Side chains at the interface of a minibinder and a xylose isomerase domain

A leucine on a loop of the target sits among aromatic and aliphatic side chains from the binder's second and third helices. The target is a xylose isomerase domain-containing protein from Burkholderiaceae, and the design is a 76-residue minibinder. All structures here are computational predictions, and every outcome is computed at their interfaces rather than measured.

Target sequence: MSHPSALLHPDLALSPVTLAPCAFEQAFKHTAHAGFKGIGLRYDQFEQYLAQGGTFDEVRGWLSEYGLHVAEAAFLAEWQYHGGLPLVSRRQRGGGADETRERLLHRLHAFLRHCEQFECANVTAVPALRETGELAVAAEEFASLCDLARPYGVRLCLEFMGTSPEISTLASATELVNLANRANGGVLIDTFLFHQGGSLVSDIERIAPERIFNVQLADAKDKPAAQLDMLADRLFPGEGVVPVQAIVNALLARGYDGWWTVELFNPDFARIDPASLAARAAASATALFDNSLTGRRIAGARA

Starting binder: DDDDDFKKYILKARKEFLEKIKKYDDDDKKTLKVIFSNHLKYLIILFLFVGLSPDDITVEQFLNLVFKRFNKYKAR

Predicted starting complex, target first:
Amino acid sequence: MSHPSALLHPDLALSPVTLAPCAFEQAFKHTAHAGFKGIGLRYDQFEQYLAQGGTFDEVRGWLSEYGLHVAEAAFLAEWQYHGGLPLVSRRQRGGGADETRERLLHRLHAFLRHCEQFECANVTAVPALRETGELAVAAEEFASLCDLARPYGVRLCLEFMGTSPEISTLASATELVNLANRANGGVLIDTFLFHQGGSLVSDIERIAPERIFNVQLADAKDKPAAQLDMLADRLFPGEGVVPVQAIVNALLARGYDGWWTVELFNPDFARIDPASLAARAAASATALFDNSLTGRRIAGARA
Amino acid sequence: DDDDDFKKYILKARKEFLEKIKKYDDDDKKTLKVIFSNHLKYLIILFLFVGLSPDDITVEQFLNLVFKRFNKYKAR
């Protein structure tokens, strides 16, 4: 039986969208210098780097040099319309009207192979923008995608969001992944989207802990949920109205031990030095876990 | 050109949206504009980064999603 450790440190990562418009390669440096163990991979940025003459080995070299892991890869879309075969990147559209099942599979396998080579297990799957029909059909398509991803060591992290007519809350994402019934099919909890979509902290108690694959941390400006802009109104954890501390405490109580990625879409950040943004992201995320650890020690926490 | 087609889609969507919201009060217009912006930004991300086509969702279908989300908030 293992004992609780005072050295428990969460696996913190940074999504480079927090540093936008920071250059792809510089985001790795700033992330590492701020003390993060991981970085989020934006696959479109990686593909653009390759298209401009960069190489996979160069990016792997940065990961090794800076001591970073790839915490998550974003993202797969439109899996609900193509029999579970998502759109992966804009490069698939280069075929025009000739888009075929064969091309979708080819690009999906290339994406998954890169995830495997980066040793990245967490792949974000975003819900359809439009209505797709019965939940059971969506679950079959999600299950098919999970099956295609499994040989690569990939698990699909369904990110519920308010723009989805069908998958806007943790509760609805839970229902879908349960129906899909795949060991590598689970949810991503983005704390901003959790709040905006109207999920309740008590909903975290209703999902099986083994279905919680990934967590993204963000706070929100003090606006009604209906008036929050998901690409402009994110704040550092602790600076807004999202109950981020309560969400984190609930996830820790469920035994979540995966990545915690700070992901802050905020156009005002473009005026701030990327090193300063990364440092503030690290400090705000660390404070969430320092507060949780302090509460455990005071209570004589025998979790 | 796909970029030109998408720009035309966005312009049409904005024009039709603004016309449809004229009947709403100022507070509801403010909420609708934010919902529209969120949905449009998500659509733009899908087009630019994963290759969704303007042919995959009509402007009418897109706007119906925006108003459906608004009505969900109003039913609170």
């Amino acid at each position: 039986m293992s004992h609780p450790s005072a050295l428990l440190h969460p696996d913190l990562a940074l999504s480079p969208v927090t540093l936008a418009p920071c250059a792809f390669e510089q985001a790795f440096k700033h992330t590492a210098h701020a003390g993060f163990k991981g970085i989020g991979l934006r696959y479109d940025q990686f593909e653009q780097y390759l298209a401009q003459g960069g190489t996979f080995d160069e990016v792997r070299g940065w990961l090794s040099e800076y001591g970073l892991h790839v915490a998550e890869a974003a993202f797969l879309a439109e899996w609900q319309y193509h029999g579970g075969l998502p759109l992966v990147s804009r490069r698939q559209r280069g075929g025009g009207a000739d888009e075929t099942r064969e091309r979708l599979l080819h690009r999906l396998h290339a994406f998954l192979r890169h995830c495997e080579q980066f040793e990245c297990a967490n792949v974000t799957a975003v819900p359809a923008l439009r209505e797709t029909g019965e939940l059971a059909v969506a679950a079959e398509e999600f299950a098919s995608l999970c099956d295609l991803a499994r040989p690569y060591g990939v698990r699909l992290c369904l990110e519920f969001m308010g723009t989805s007519p069908e998958i806007s809350t943790l509760a609805s994402a839970t229902e879908l992944v349960n129906l899909a019934n795949r060991a590598n099919g689970g949810v991503l909890i983005d704390t901003f989207l959790f709040h905006q979509g109207g999920s309740l902290v008590s909903d975290i108690e209703r999902i099986a802990p083994e279905r919680i694959f990934n967590v993204q941390l963000a706070d929100a400006k003090d606006k009604p949920a209906a008036q929050l802009d998901m690409l402009a109104d994110r704040l550092f954890p602790g600076e807004g109205v999202v109950p981020v501390q309560a969400i984190v405490n609930a996830l820790l109580a469920r035994g979540y031990d995966g990545w915690w990625t700070v992901e802050l879409f905020n156009p005002d950040f473009a005026r701030i030095d990327p090193a300063s943004l990364a440092a503030r992201a690290a400090a705000s995320a660390t404070a969430l876990f320092d507060n949780s650890l302090t509460g455990r020690r005071i209570a004589g926490a025998r979790a | 050109d796909d970029d030109d087609d998408f720009k035309k889609y966005i312009l049409k969507a904005r024009k039709e949206f603004l016309e449809k919201i004229k009947k709403y009060d100022d507070d509801d217009k403010k909420t609708l504009k934010v919902i529209f912006s969120n949905h449009l930004k998500y659509l733009i991300i899908l087009f630019l980064f994963v290759g969704l086509s303007p042919d995959d969702i009509t402007v009418e279908q897109f706007l119906n999603l925006v108003f459906k989300r608004f009505n969900k908030y109003k039913a609170r």

That leucine is target L129, and the site around it is mostly loops. Binder helix 2 runs from target residues A226 to L231, past L129, to target F75 and R90. Helix 3 lies against target L129, E131 and P165. Substitutions always refer to the binder, and each mutant is compared with its parent, the best design so far.

The mutant carrying S53T and K68F is predicted to bind less tightly than the parent. Binder loop position 53 makes no lasting contact in either form. On helix 3, K68 forms a salt bridge with target E131, whereas phenylalanine rests on target P165. Binder Y42 also loses its hydrogen bond to the backbone of target P127. The missing charge pair is a plausible cause, although the substitutions are not tested separately. Neither is kept.

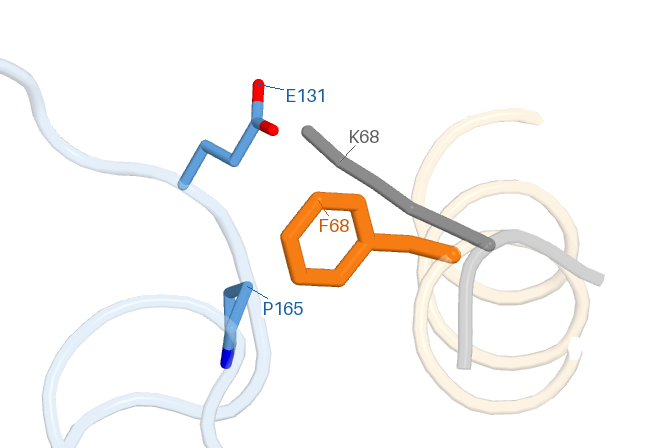
K68F beside target E131 and P165, with the old side chain gray, the new one orange and target residues blue. The close-ups each come from a single predicted structure, whose polar contacts are dashed; the text goes by what most predictions agree on, which may be fewer bonds.

For T31S, on helix 2, the computed result is a gain in binding over the parent. Serine keeps the hydrogen bond to target Q227 and gives up threonine's packing on target A226. Nearby, binder D27 gains a hydrogen bond to Q227, and binder V34 reaches target L228. Removing a methyl group may let the helix settle better against this loop. S31 is carried forward.

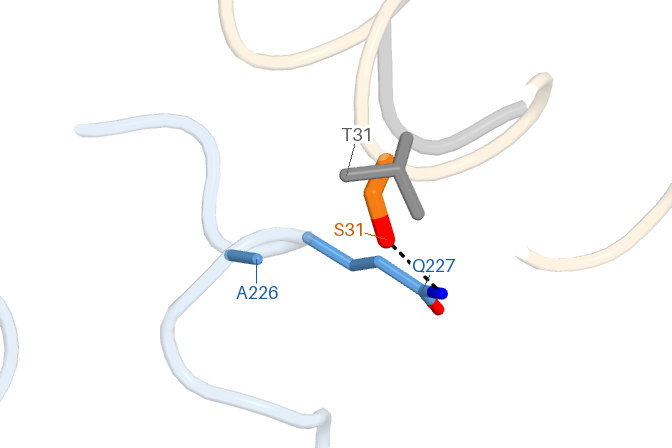
T31S with target A226 and Q227.

Introduced into this new parent, F47H is a predicted improvement for binding. The phenylalanine, on helix 2, only grazes target R93, and histidine finds no consistent partner. Binder I45 and F49 gain packing on target F75, while F49 loses packing on target R90 and R91. The benefit may therefore be indirect, as the contacts at position 47 do not explain it. H47 is retained.

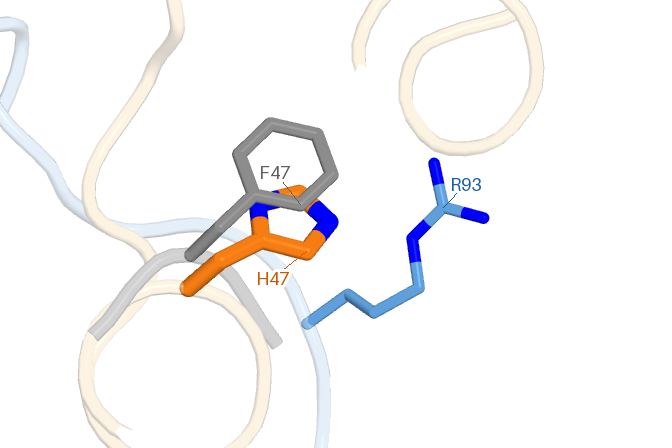
F47H with target R93.

V34T is binding-neutral in the prediction. This helix 2 valine lies against target Q227 and L228, and threonine keeps both while adding target A226. The side chains have nearly the same branched shape, which probably explains the tolerance. The parent keeps valine.

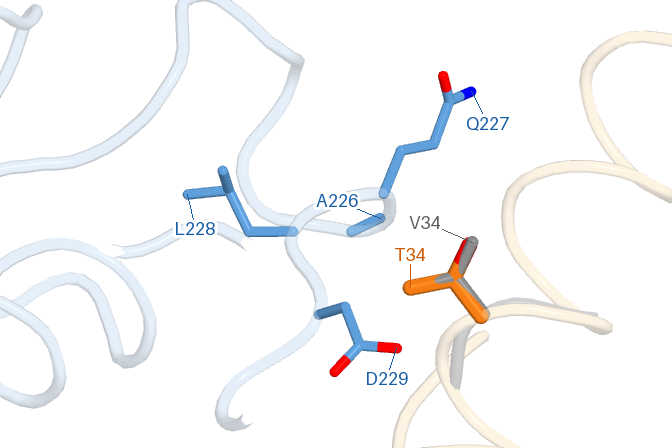
V34T with target A226, Q227, L228 and D229.

The K41D mutant is expected to bind about as tightly as the parent. On helix 2, a salt bridge with target D229 gives way to neighboring negative charges, while packing on target L231 persists. Such a reversal would ordinarily be costly, so this bridge may contribute little. Lysine stays.

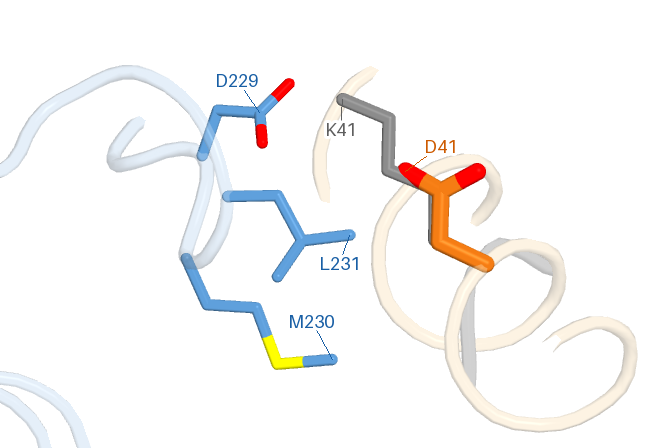
K41D with target D229, M230 and L231.

When binding is computed for K41F together with F62R, the result is a loss relative to the parent. Binder F41 still touches target L231 but cannot pair with target D229. On helix 3, F62 packs against target L129, which arginine scarcely reaches. Since K41D loses the same bridge without evident cost, suspicion falls on poorer hydrophobic cover for L129, though a bulky ring at 41 could also matter. The pair is dropped.

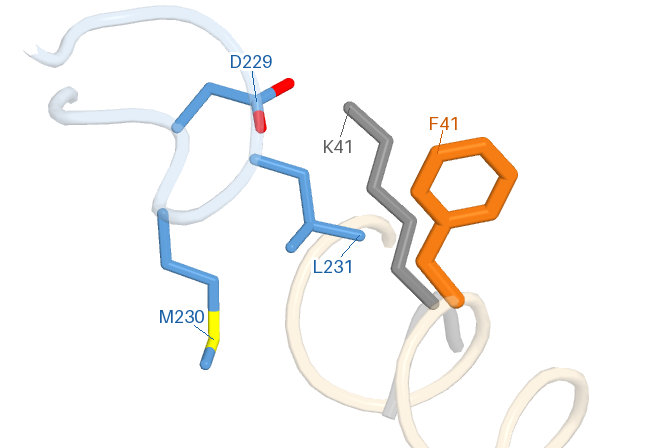
K41F with target D229, M230 and L231.

Placed in the parent, V34K is a large setback for predicted binding. Lysine gains a salt bridge with target D229 but abandons valine's contact with target L228. Farther away, binder R69 loses hydrogen bonds to target S164 and S168. Taken with V34T, this suggests that position 34 needs a compact side chain, and that a new charge pair cannot make up for a poor fit. Valine remains.

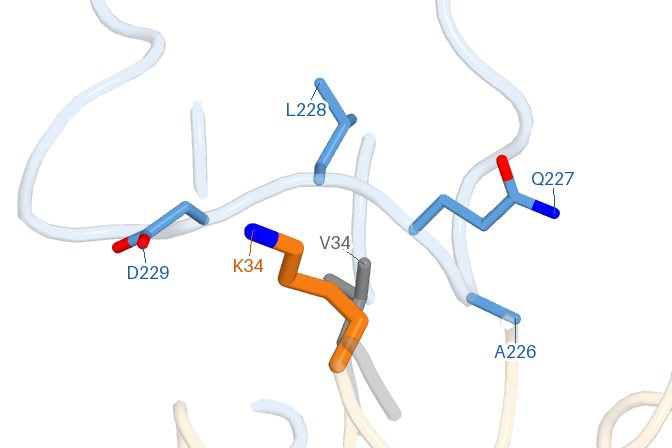
V34K with target A226, Q227, L228 and D229.

D2E is neutral for modelled binding. Either acid at this helix 1 position forms a salt bridge with target R93, so the extra methylene seems to matter little. The parent is unchanged.

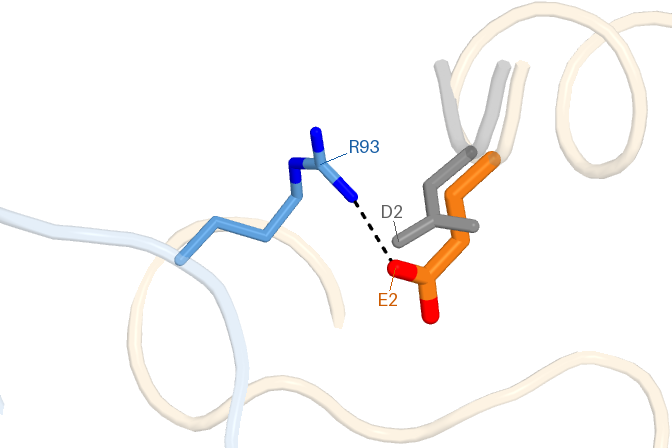
D2E with target R93.

With K30R and F62Y, the complex is predicted to be far less tight than the parent's. Arginine on helix 2 lies against target Q227 as lysine does, but tyrosine at 62 loses the contact with target L129. Binder F49 also comes away from target F75. Both replacements tried for F62 add polarity and diminish its contact with L129, hinting that a nonpolar ring suits it, although neither is tested alone. This mutant is set aside.

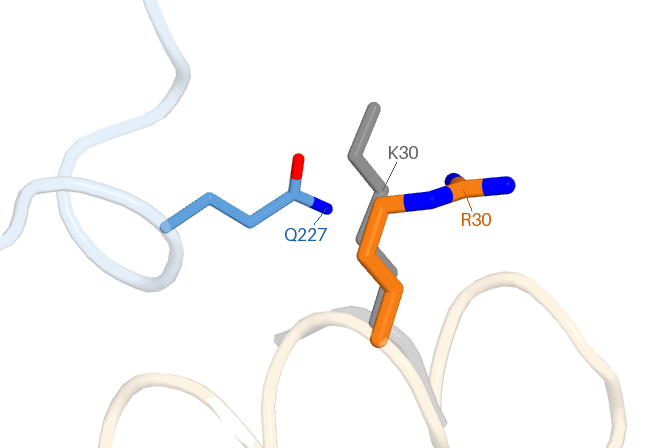
K30R with target Q227.

For L52M, the binding calculation gives roughly parity with the parent. Both side chains at this loop position rest on target E78, and their similar size and hydrophobicity probably make them interchangeable. Leucine is kept.

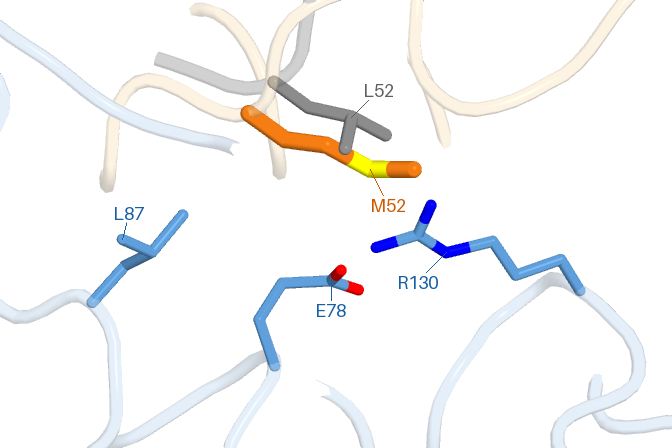
L52M with target E78, L87 and R130.

Introduced together, N38R and R76E are a large predicted setback for binding. N38, on helix 2, hydrogen-bonds to the backbone of target L228 and M230, whereas arginine bonds to the backbone of target A226. Binder K30, S31 and V34 all lose contacts with target Q227, as though the longer side chain disturbs the seating of the loop. At the binder's C terminus, R76E removes a glancing contact with target G198. The blame cannot be divided from this mutant alone, and neither substitution is adopted.

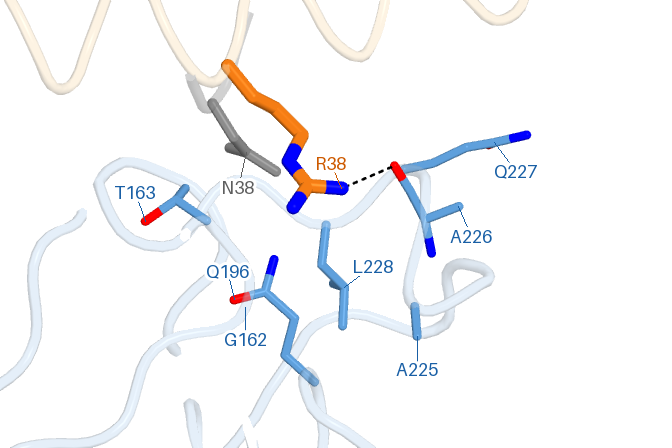
N38R with target A225 to L228 and nearby G162, T163 and Q196.

F49I with R69Q is a gain for computed binding. Isoleucine on helix 2 preserves packing on target D44 and F75, along with the main-chain hydrogen bond to target R90. On helix 3, glutamine still touches target G162 but gives up arginine's hydrogen bonds to target G162, S164 and S168. Meanwhile, binder H39 gains a hydrogen bond to the backbone of target T163, and binder L46 meets F75. The smaller side chains may let their neighbors fit better, but neither can be credited individually. Both enter the parent.

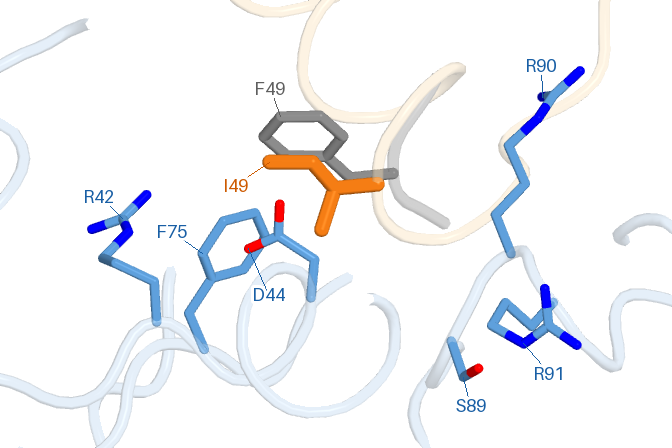
F49I with nearby target residues, including D44, F75 and R90.

The L65F mutant is predicted to bind far less tightly than this parent. Leucine on helix 3 fits among target L129, E131 and P165, and phenylalanine retains only P165. Binder N38 also loses its bond to the backbone of target M230. Both side chains are hydrophobic, so the likely problem is the shape of the larger, rigid ring. Leucine stays.

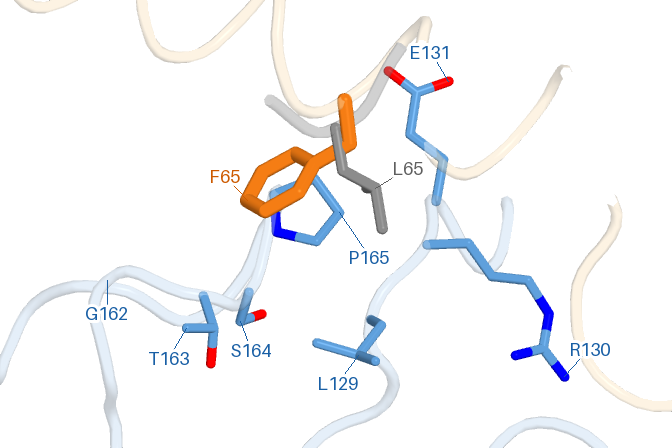
L65F with nearby target residues, including L129, E131 and P165.

For N38R alone, modelled binding shows a loss relative to the parent. Arginine hydrogen-bonds to the backbone of target A225, A226 and L228, but asparagine's bond to target M230 disappears, and binder K30 and S31 again lose hold of target Q227. The short amide apparently matches this loop better, so where hydrogen bonds fall may matter more than adding new ones. Asparagine is retained.

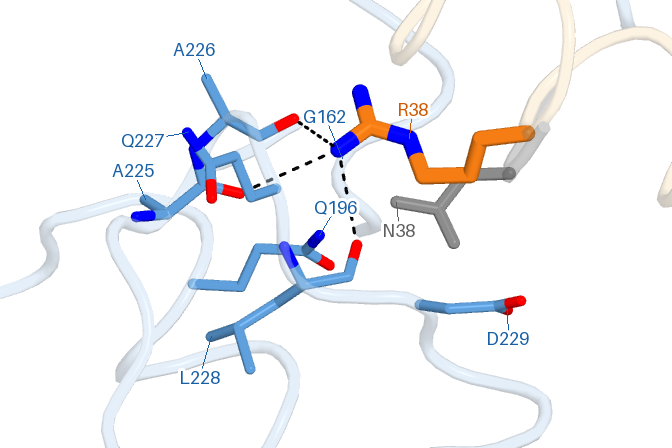
N38R with target A225 to D229 and nearby G162 and Q196.

The best design overall carries T31S, F47H, F49I and R69Q. It is predicted to bind far better than the starting binder, and its interface is modelled with confidence.

Final binder: DDDDDFKKYILKARKEFLEKIKKYDDDDKKSLKVIFSNHLKYLIILHLIVGLSPDDITVEQFLNLVFKQFNKYKAR

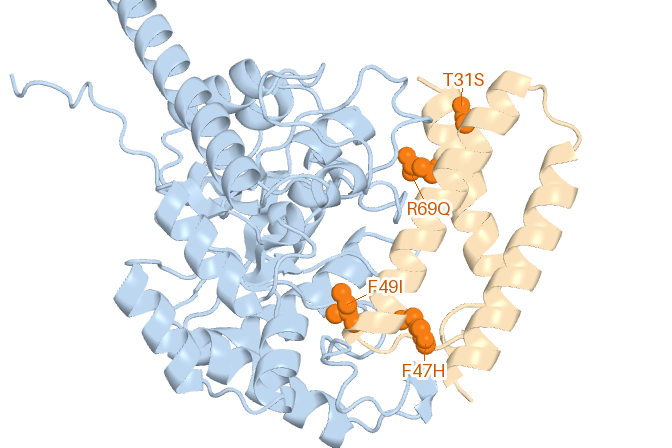
The whole final complex, with the target pale blue, the binder pale orange and side chains that differ from the start as orange spheres.

The predictions favor compact side chains where binder helix 2 meets the target loop from A226 to M230: serine at 31, valine or threonine at 34, and asparagine at 38 to bond with the backbone. Around target L129 they favor hydrophobic groups of suitable shape, with leucine at binder position 65 and, less certainly, phenylalanine at 62. Binder Y42 and L43 also cover L129, and binder I45 and L46 cover target F75, though these positions are untested. Histidine is preferred to phenylalanine at 47, and binder I49 and Q69 are favored as a pair.

Among the binder's charges, K68 opposite target E131 seems worth keeping, while position 41 tolerates reversal. Positions 2 and 52 accept conservative substitutions. The predictions argue against long basic side chains at 34 and 38 and a bulky ring at 65, even when these promise a new salt bridge, extra hydrogen bonds or more hydrophobic surface.